User: The target is olivetolic acid cyclase from Cannabis sativa.

Target sequence: MAVKHLIVLKFKDEITEAQKEEFFKTYVNLVNIIPAMKDVYWGKDVTQKNKEEGYTHIVEVTFESVETIQDYIIHPAHVGFGDVYRSFWEKLLIFDYTPRK

Starting minibinder: SLSPEEEEIQAEEIKKQIIKELKKYDKQFQKGKISKNEFKVYALDGIRVAINNRRARQLFKEIFKEVAKNLSPKARKILEKLVEEAIKKYGLN

Backbone model:
Amino acid sequence: MAVKHLIVLKFKDEITEAQKEEFFKTYVNLVNIIPAMKDVYWGKDVTQKNKEEGYTHIVEVTFESVETIQDYIIHPAHVGFGDVYRSFWEKLLIFDYTPRK
Amino acid sequence: SLSPEEEEIQAEEIKKQIIKELKKYDKQFQKGKISKNEFKVYALDGIRVAINNRRARQLFKEIFKEVAKNLSPKARKILEKLVEEAIKKYGLN
């Protein structure tokens, strides 16, 4: 069953718009290295209904199963991304779900 | 399990693949298509692949000395710093 991996994030106040663009470009490019990652999208919150929580951006990744998420989590490129970029975010909210109609 | 000879071949293949990938990303870095931080991500990927392989881990310094020789001056400096940090952190040879 396909799984959607959602990452909702708030950047630290000092992170510039150029740095945010670099962050997402680098993250999206992981799809070329990590076989488990399918269909990566990201965006900025356009309605701001939850702006007091501080989250501003979302990433969505498709995985073929929960098991392939684990392959992604431990993948050296994903770990390396975290090492380089963990100082950019203040907080994350992560959901993994199987889409239903 | 792999024989010692098979482990040596696998470590050599890992080294060759790291050289191939980092040369590609170095060219993109030199052209400004990827940032220093993105190059670091790819370098760290290669470093961790080597750490996670028994024989490549034993040959870590030798492998990355050769990898570094294949890179532009700026990329080499970035890689060498990351390699030095990994050697200290993991007690590598």
């Amino acid at each position: 069953m396909a799984v959607k991996h959602l990452i909702v994030l708030k950047f630290k106040d000092e992170i510039t718009e150029a740095q945010k663009e670099e962050f997402f470009k680098t993250y999206v490019n992981l799809v070329n290295i990590i076989p488990a990652m399918k269909d990566v999208y990201w965006g900025k919150d356009v309605t701001q209904k939850n702006k007091e929580e501080g989250y501003t951006h979302i990433v969505e990744v498709t995985f073929e199963s929960v098991e392939t998420i684990q392959d992604y989590i431990i993948h050296p490129a994903h770990v390396g991304f975290g090492d380089v970029y963990r100082s950019f975010w203040e907080k994350l909210l992560i959901f993994d779900y199987t889409p239903r109609k | 399990s792999l024989s010692p000879e098979e482990e040596e071949i696998q470590a050599e293949e890992i080294k060759k693949q790291i050289i191939k990938e980092l040369k590609k990303y170095d060219k993109q870095f030199q052209k400004g298509k990827i940032s220093k931080n993105e190059f670091k991500v790819y370098a760290l990927d290669g470093i961790r692949v080597a750490i996670n392989n028994r024989r490549a881990r034993q040959l870590f310094k030798e492998i990355f000395k050769e990898v570094a020789k294949n890179l532009s001056p700026k990329a080499r400096k970035i890689l060498e710093k990351l390699v030095e940090e990994a050697i200290k952190k993991y007690g590598l040879n």

Expert: The structures and binding effects described here may be plausible, but all are predicted rather than measured.

User: The first swap is N37F. The binder's Asn37, in helix 2, hydrogen-bonds to target Glu22 and rests against Val84 and Tyr85. What happens?

Expert: Computed binding goes down, so the starting design remains the current lead. The variant has no reliable placement, perhaps because phenylalanine adds bulk and cannot make that hydrogen bond.

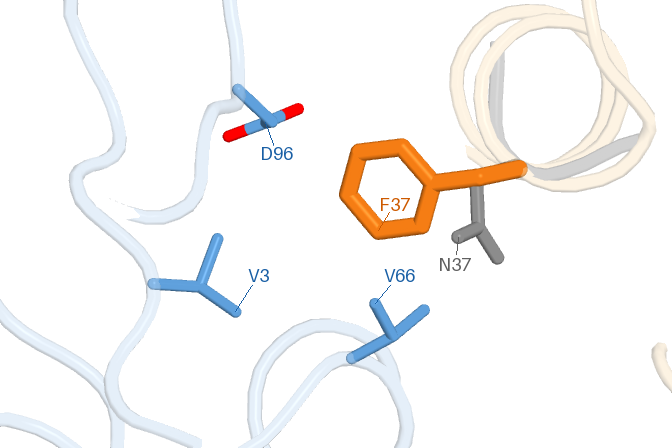
N37F near target Val3, Val66 and Asp96, with the old binder laid onto the new pose (old side chain gray, new orange, target residues blue). Dashes in these pictures mark polar contacts in a single prediction; the text follows the consensus of the predictions, so the two can differ.

User: What about N37W, at the same asparagine?

Expert: This is also predicted to impair binding, and the pose is again uncertain. Together, the two results suggest that a small amide suits this spot better than an aromatic ring.

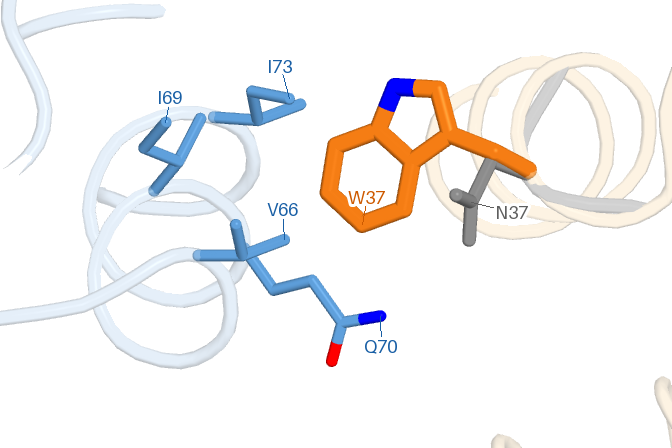
N37W near target Val66, Ile69, Gln70 and Ile73, with the old binder overlaid on the new pose.

User: D45V changes a helix 2 aspartate that touches target Pro76 and Ala77 and hydrogen-bonds to the Ala77 backbone.

Expert: Computed binding goes up sharply, making this the current lead. Val45 touches both residues without the hydrogen bond. In this design, avoiding a charge against their nonpolar side chains may outweigh that loss.

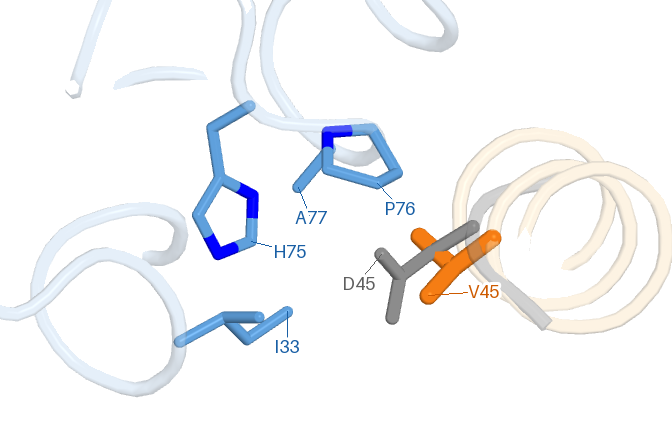
D45V with target Ile33, His75, Pro76 and Ala77.

User: And E38H? Binder Glu38, also in helix 2, forms a salt bridge with target Lys25, contacts Thr26 and hydrogen-bonds to Asn29.

Expert: The predicted effect is strongly negative. No dependable pose emerges; histidine probably lacks the charge and reach to serve these polar partners.

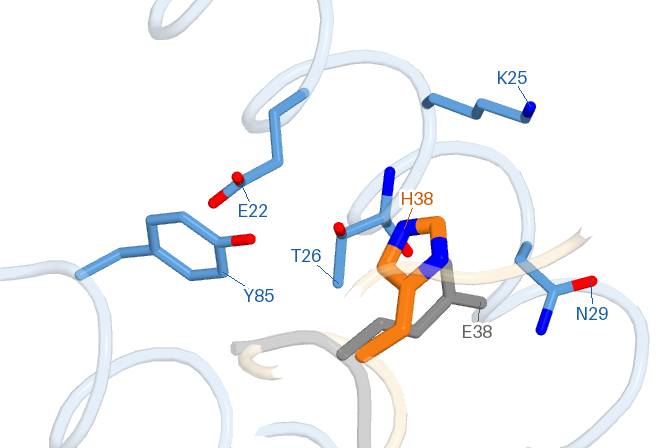
E38H with target Glu22, Lys25, Thr26, Asn29 and Tyr85.

User: S35P replaces a loop serine lying against target Glu22. How does it fare?

Expert: It is predicted to diminish binding greatly. Pro35 still touches Glu22, while binder Lys40 gains contact with target Val84 and binder Arg48 loses target Val79. These shifts do not clearly explain the drop.

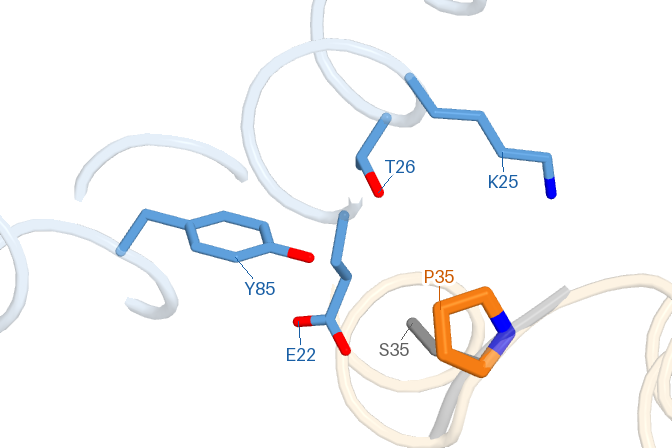
S35P with target Glu22, Lys25, Thr26 and Tyr85.

User: Next door in the loop, binder Ile34 only grazes target Lys25. What does I34E do?

Expert: Computed binding goes down steeply. The complex is too uncertain to show a salt bridge to Lys25. The isoleucine might matter mainly for supporting the binder's own loop.

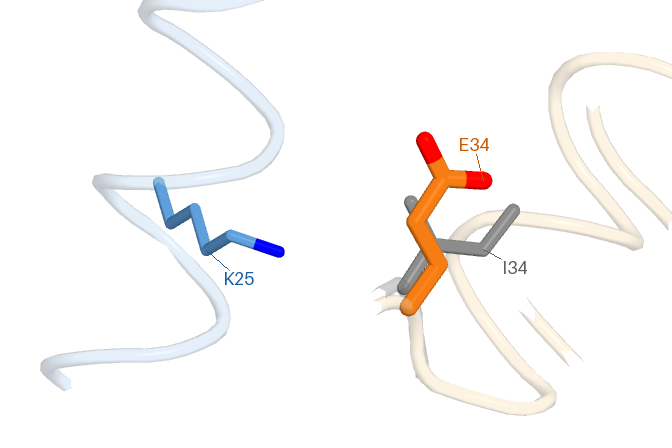
I34E beside target Lys25.

User: Suppose S35P comes with R48Y. Binder Ser35 touches target Glu22, and binder Arg48, in helix 2, touches target Pro76 and Val79.

Expert: The pair is predicted to improve binding slightly, and both swaps join Val45 in the current lead. Pro35 keeps its Glu22 contact. Tyr48 covers Pro76, Val79 and target Asp83, hydrogen-bonding to the last, and binder Val49 gains contact with Pro76. Since S35P alone is unfavorable, the tyrosine seems to compensate for it.

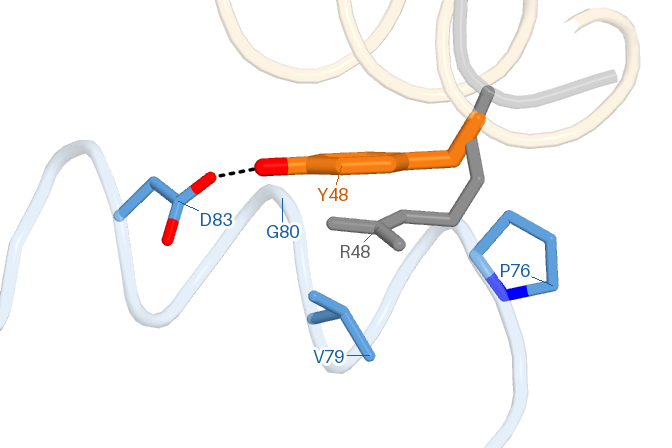
R48Y with target Pro76, Val79, Gly80 and Asp83.

User: L44D changes the helix 2 leucine that sits over target Gly80.

Expert: The predicted effect is large and negative, with no trustworthy pose. Glycine leaves the target helix exposed, and a nonpolar side chain likely covers it better than a carboxylate, which is costly to remove from water.

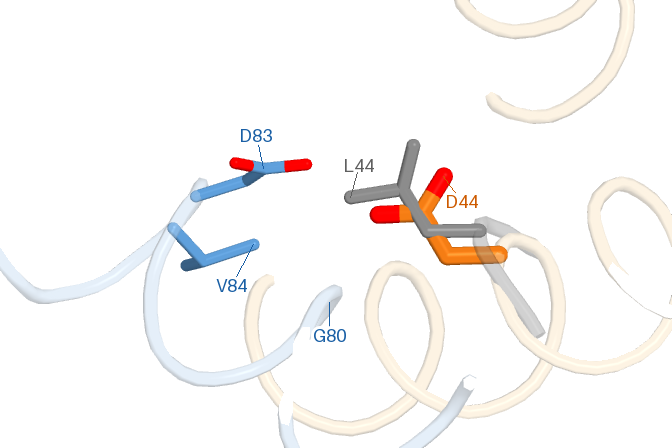
L44D with target Gly80, Asp83 and Val84.

User: How about E38W with V41F? Glu38 meets target Lys25, Thr26 and Asn29, while Val41, a turn along the binder helix, meets target Gly80, Phe81 and Val84.

Expert: Together they are predicted to impair binding severely. Trp38 touches the same three residues and hydrogen-bonds to Thr26, but the Lys25 salt bridge and Asn29 bond are gone. Phe41 spreads across target Thr26, Leu30, Ile33, Ala77, Gly80 and Phe81. Despite some gains elsewhere, binder Tyr42, Leu44 and Val45 lose target Ile33, Gly80 and Pro76, respectively. The rings may displace their neighbors, though neither can be blamed alone.

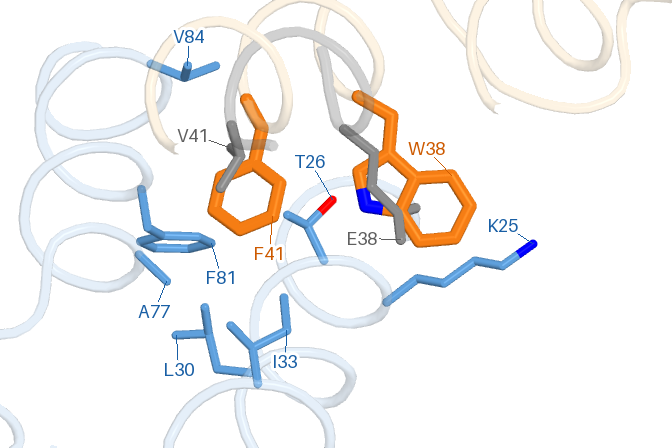
V41F and E38W with target Lys25, Thr26, Leu30, Ile33, Ala77, Phe81 and Val84.

User: A86K lies in binder helix 4, where the alanine has no consistent target contact.

Expert: Computed binding goes up a little, and the swap enters the current lead. Lys86 forms a salt bridge with target Asp83, so its length and positive charge probably account for the gain.

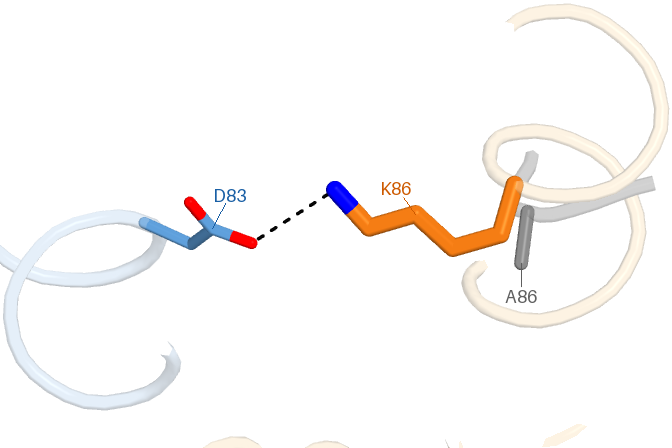
A86K beside target Asp83.

User: Binder Tyr42, in helix 2, leans on target Ile33. What follows from Y42A?

Expert: It is predicted to diminish binding substantially. Ala42 makes no lasting contact, binder Glu38 loses target Thr26, and binder Val41 loses target Gly80. The ring may both cover hydrophobic Ile33 and help seat the helix.

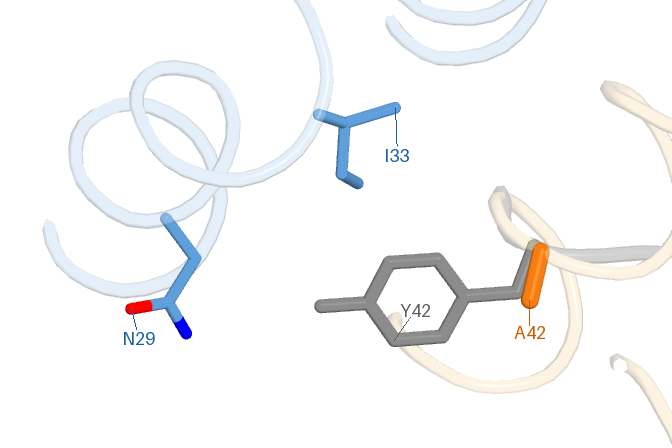
Y42A with target Asn29 and Ile33.

User: And Y48F? Binder Tyr48 now touches target Pro76, Val79, Gly80 and Asp83, with a hydrogen bond to Asp83.

Expert: The predicted effect is negative. Phe48 keeps the first three contacts but loses Asp83, which binder Leu44 now touches, and binder Val41 slips off Gly80. Only a hydroxyl is removed, which suggests that its hydrogen bond matters.

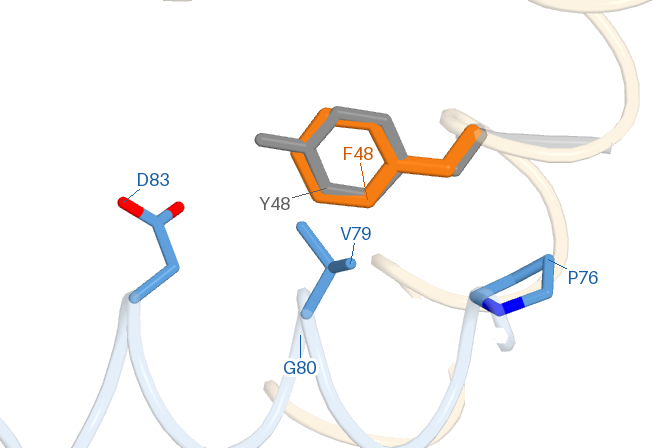
Y48F with target Pro76, Val79, Gly80 and Asp83.

User: V45D puts aspartate back where the binder's valine rests on target Pro76 and Ala77.

Expert: This is predicted to boost binding, and it becomes the current lead. Asp45 keeps both contacts and restores the hydrogen bond to the Ala77 backbone. The starting design has that bond too, so it cannot by itself explain the reversal. The preference apparently depends on the surrounding binder, which now carries Pro35, Tyr48 and Lys86.

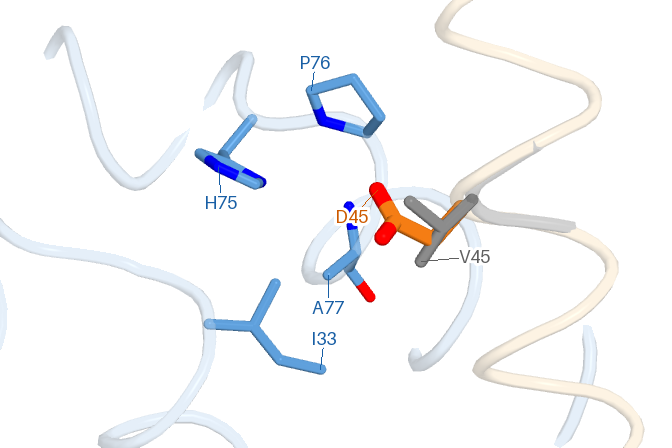
V45D with target Ile33, His75, Pro76 and Ala77.

User: What of E38H plus L44N? Here binder Glu38 touches target Thr26 and hydrogen-bonds to Asn29, and binder Leu44 covers target Gly80.

Expert: Computed binding goes down a long way, and the binder cannot be placed with confidence. That fits the earlier results for histidine at 38 and a polar residue at 44, but their shares cannot be separated.

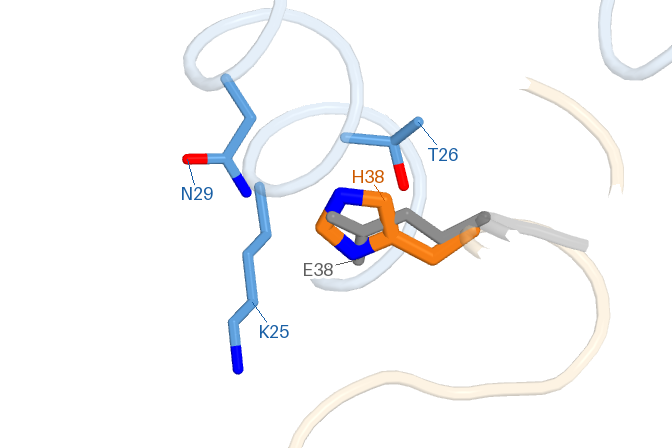
E38H with target Lys25, Thr26 and Asn29.

User: Another design pairs V41F with Y48M. Binder Val41 contacts target Thr26, Gly80, Phe81, Val84 and Tyr85; binder Tyr48 spans target Pro76, Val79, Gly80 and Asp83.

Expert: The combination is predicted to impair binding heavily. With no reliable pose, any reason is tentative: phenylalanine may crowd a snug site, while methionine lacks the hydroxyl that bonds to Asp83.

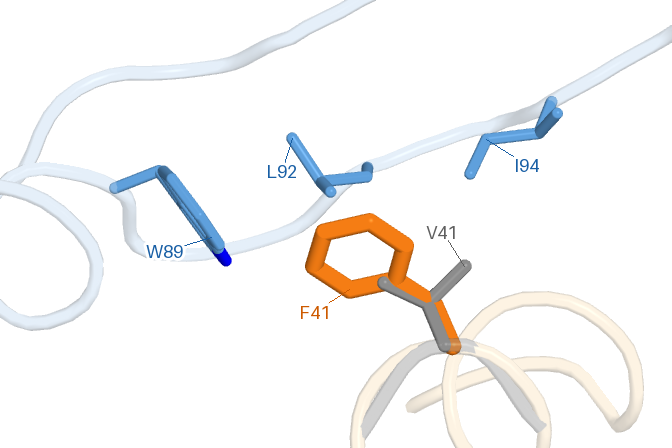
V41F near target Trp89, Leu92 and Ile94, with the old binder overlaid on the new pose.

User: V49W enlarges a helix 2 valine that touches target Pro76.

Expert: Computed binding is essentially unchanged, so the current lead stays. Trp49 only brushes Pro76, and binder Lys40 picks up target Val84. The extra bulk seems to find little to grip.

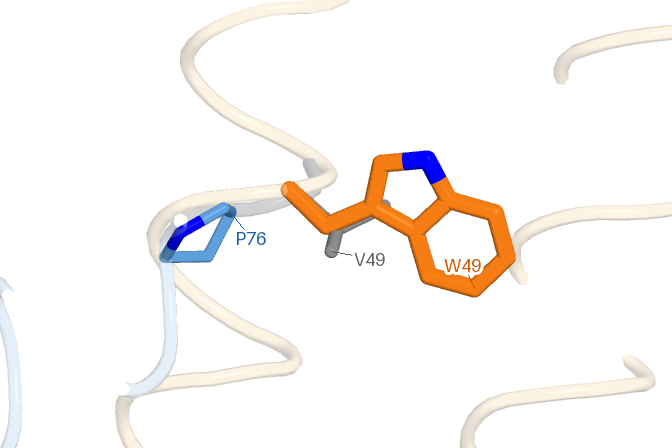
V49W beside target Pro76.

User: How does N37E do? Binder Asn37 still hydrogen-bonds to target Glu22 and lies against Val84 and Tyr85.

Expert: Its predicted effect is sharply negative, and the pose is doubtful. Glutamate may be repelled by Glu22, and like both aromatic replacements it is larger than asparagine.

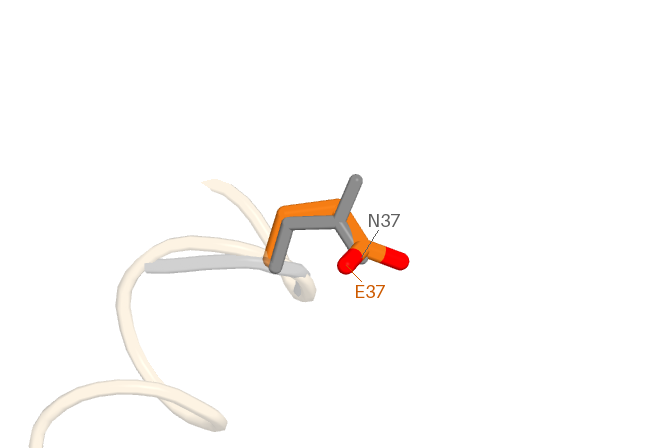
N37E, with the old binder overlaid on the new pose and no target residue close enough to draw.

User: Consider D45N with Y48A. Binder Asp45 touches target Pro76 and Ala77, bonding to the latter's backbone, and binder Tyr48 reaches from target Pro76 to Asp83.

Expert: These swaps are predicted to diminish binding greatly. Asn45 keeps Ala77 and the backbone bond but loses Pro76, while Ala48 reaches only Pro76. Binder Val41 loses target Tyr85, binder Val49 loses Pro76, and binder Lys86 loses its salt bridge. Abandoning Asp83 is a plausible cause, though neither swap is isolated.

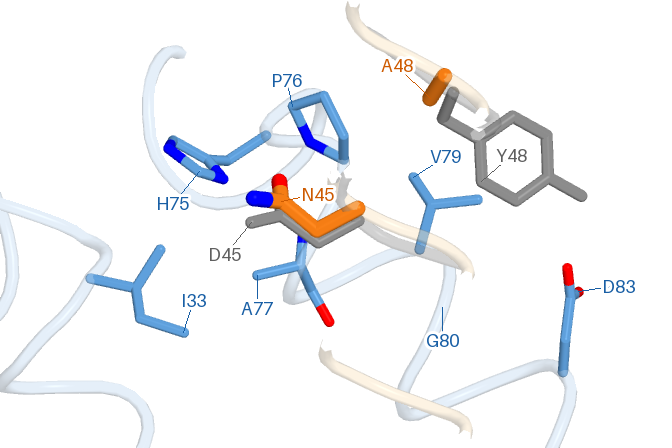
D45N and Y48A with target Ile33, His75, Pro76, Ala77, Val79, Gly80 and Asp83.

User: And V49T, at the binder valine against target Pro76?

Expert: The predicted effect is about neutral, and the swap is not kept. Thr49 makes only glancing contact with Pro76, and binder Lys89 comes near the like-charged target Arg86. As with tryptophan, the result suggests that position 49 contributes little.

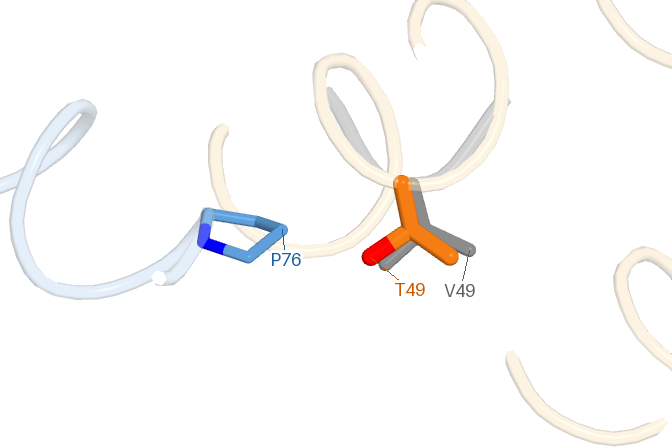
V49T beside target Pro76.

User: Which design comes out best overall?

Expert: The one carrying S35P, R48Y and A86K, with position 45 back at aspartate. Its computed binding is far above that of the start, and its interface is predicted with confidence.

Its sequence: SLSPEEEEIQAEEIKKQIIKELKKYDKQFQKGKIPKNEFKVYALDGIYVAINNRRARQLFKEIFKEVAKNLSPKARKILEKLVEEKIKKYGLN

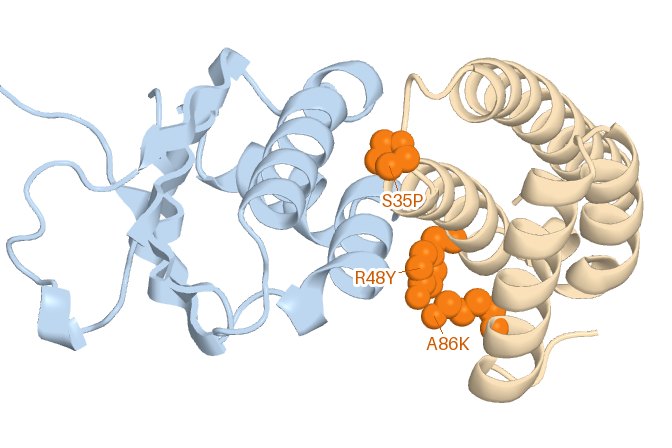
The whole final complex, with the target pale blue, the binder pale orange and side chains that differ from the start as orange spheres.

User: What does this target want from a binder?

Expert: The predictions favor a binder helix with nonpolar contacts in the middle and specific polar partners around them. In the middle, they favor compact Val41 against target Gly80, Phe81 and Val84, hydrophobic Leu44 over Gly80, and the Tyr42 ring on target Ile33.

Around these, they favor the binder's small amide Asn37 for target Glu22, and its acidic Glu38 for target Thr26 and Asn29. Target Asp83 is best served by the hydroxyl of binder Tyr48, whose ring also covers target Pro76 and Val79, with modest help from positively charged binder Lys86.

Binder position 45 prefers valine or aspartate depending on context, position 49 tolerates both replacements tried, and proline at 35 is carried forward only alongside Tyr48. The predictions argue against glutamate at 34, aromatic or acidic residues at 37, histidine at 38, aspartate at 44, and removing the ring at 42 or the hydroxyl at 48. Large rings at 38 and 41 also look unfavorable, though that evidence comes only from paired swaps.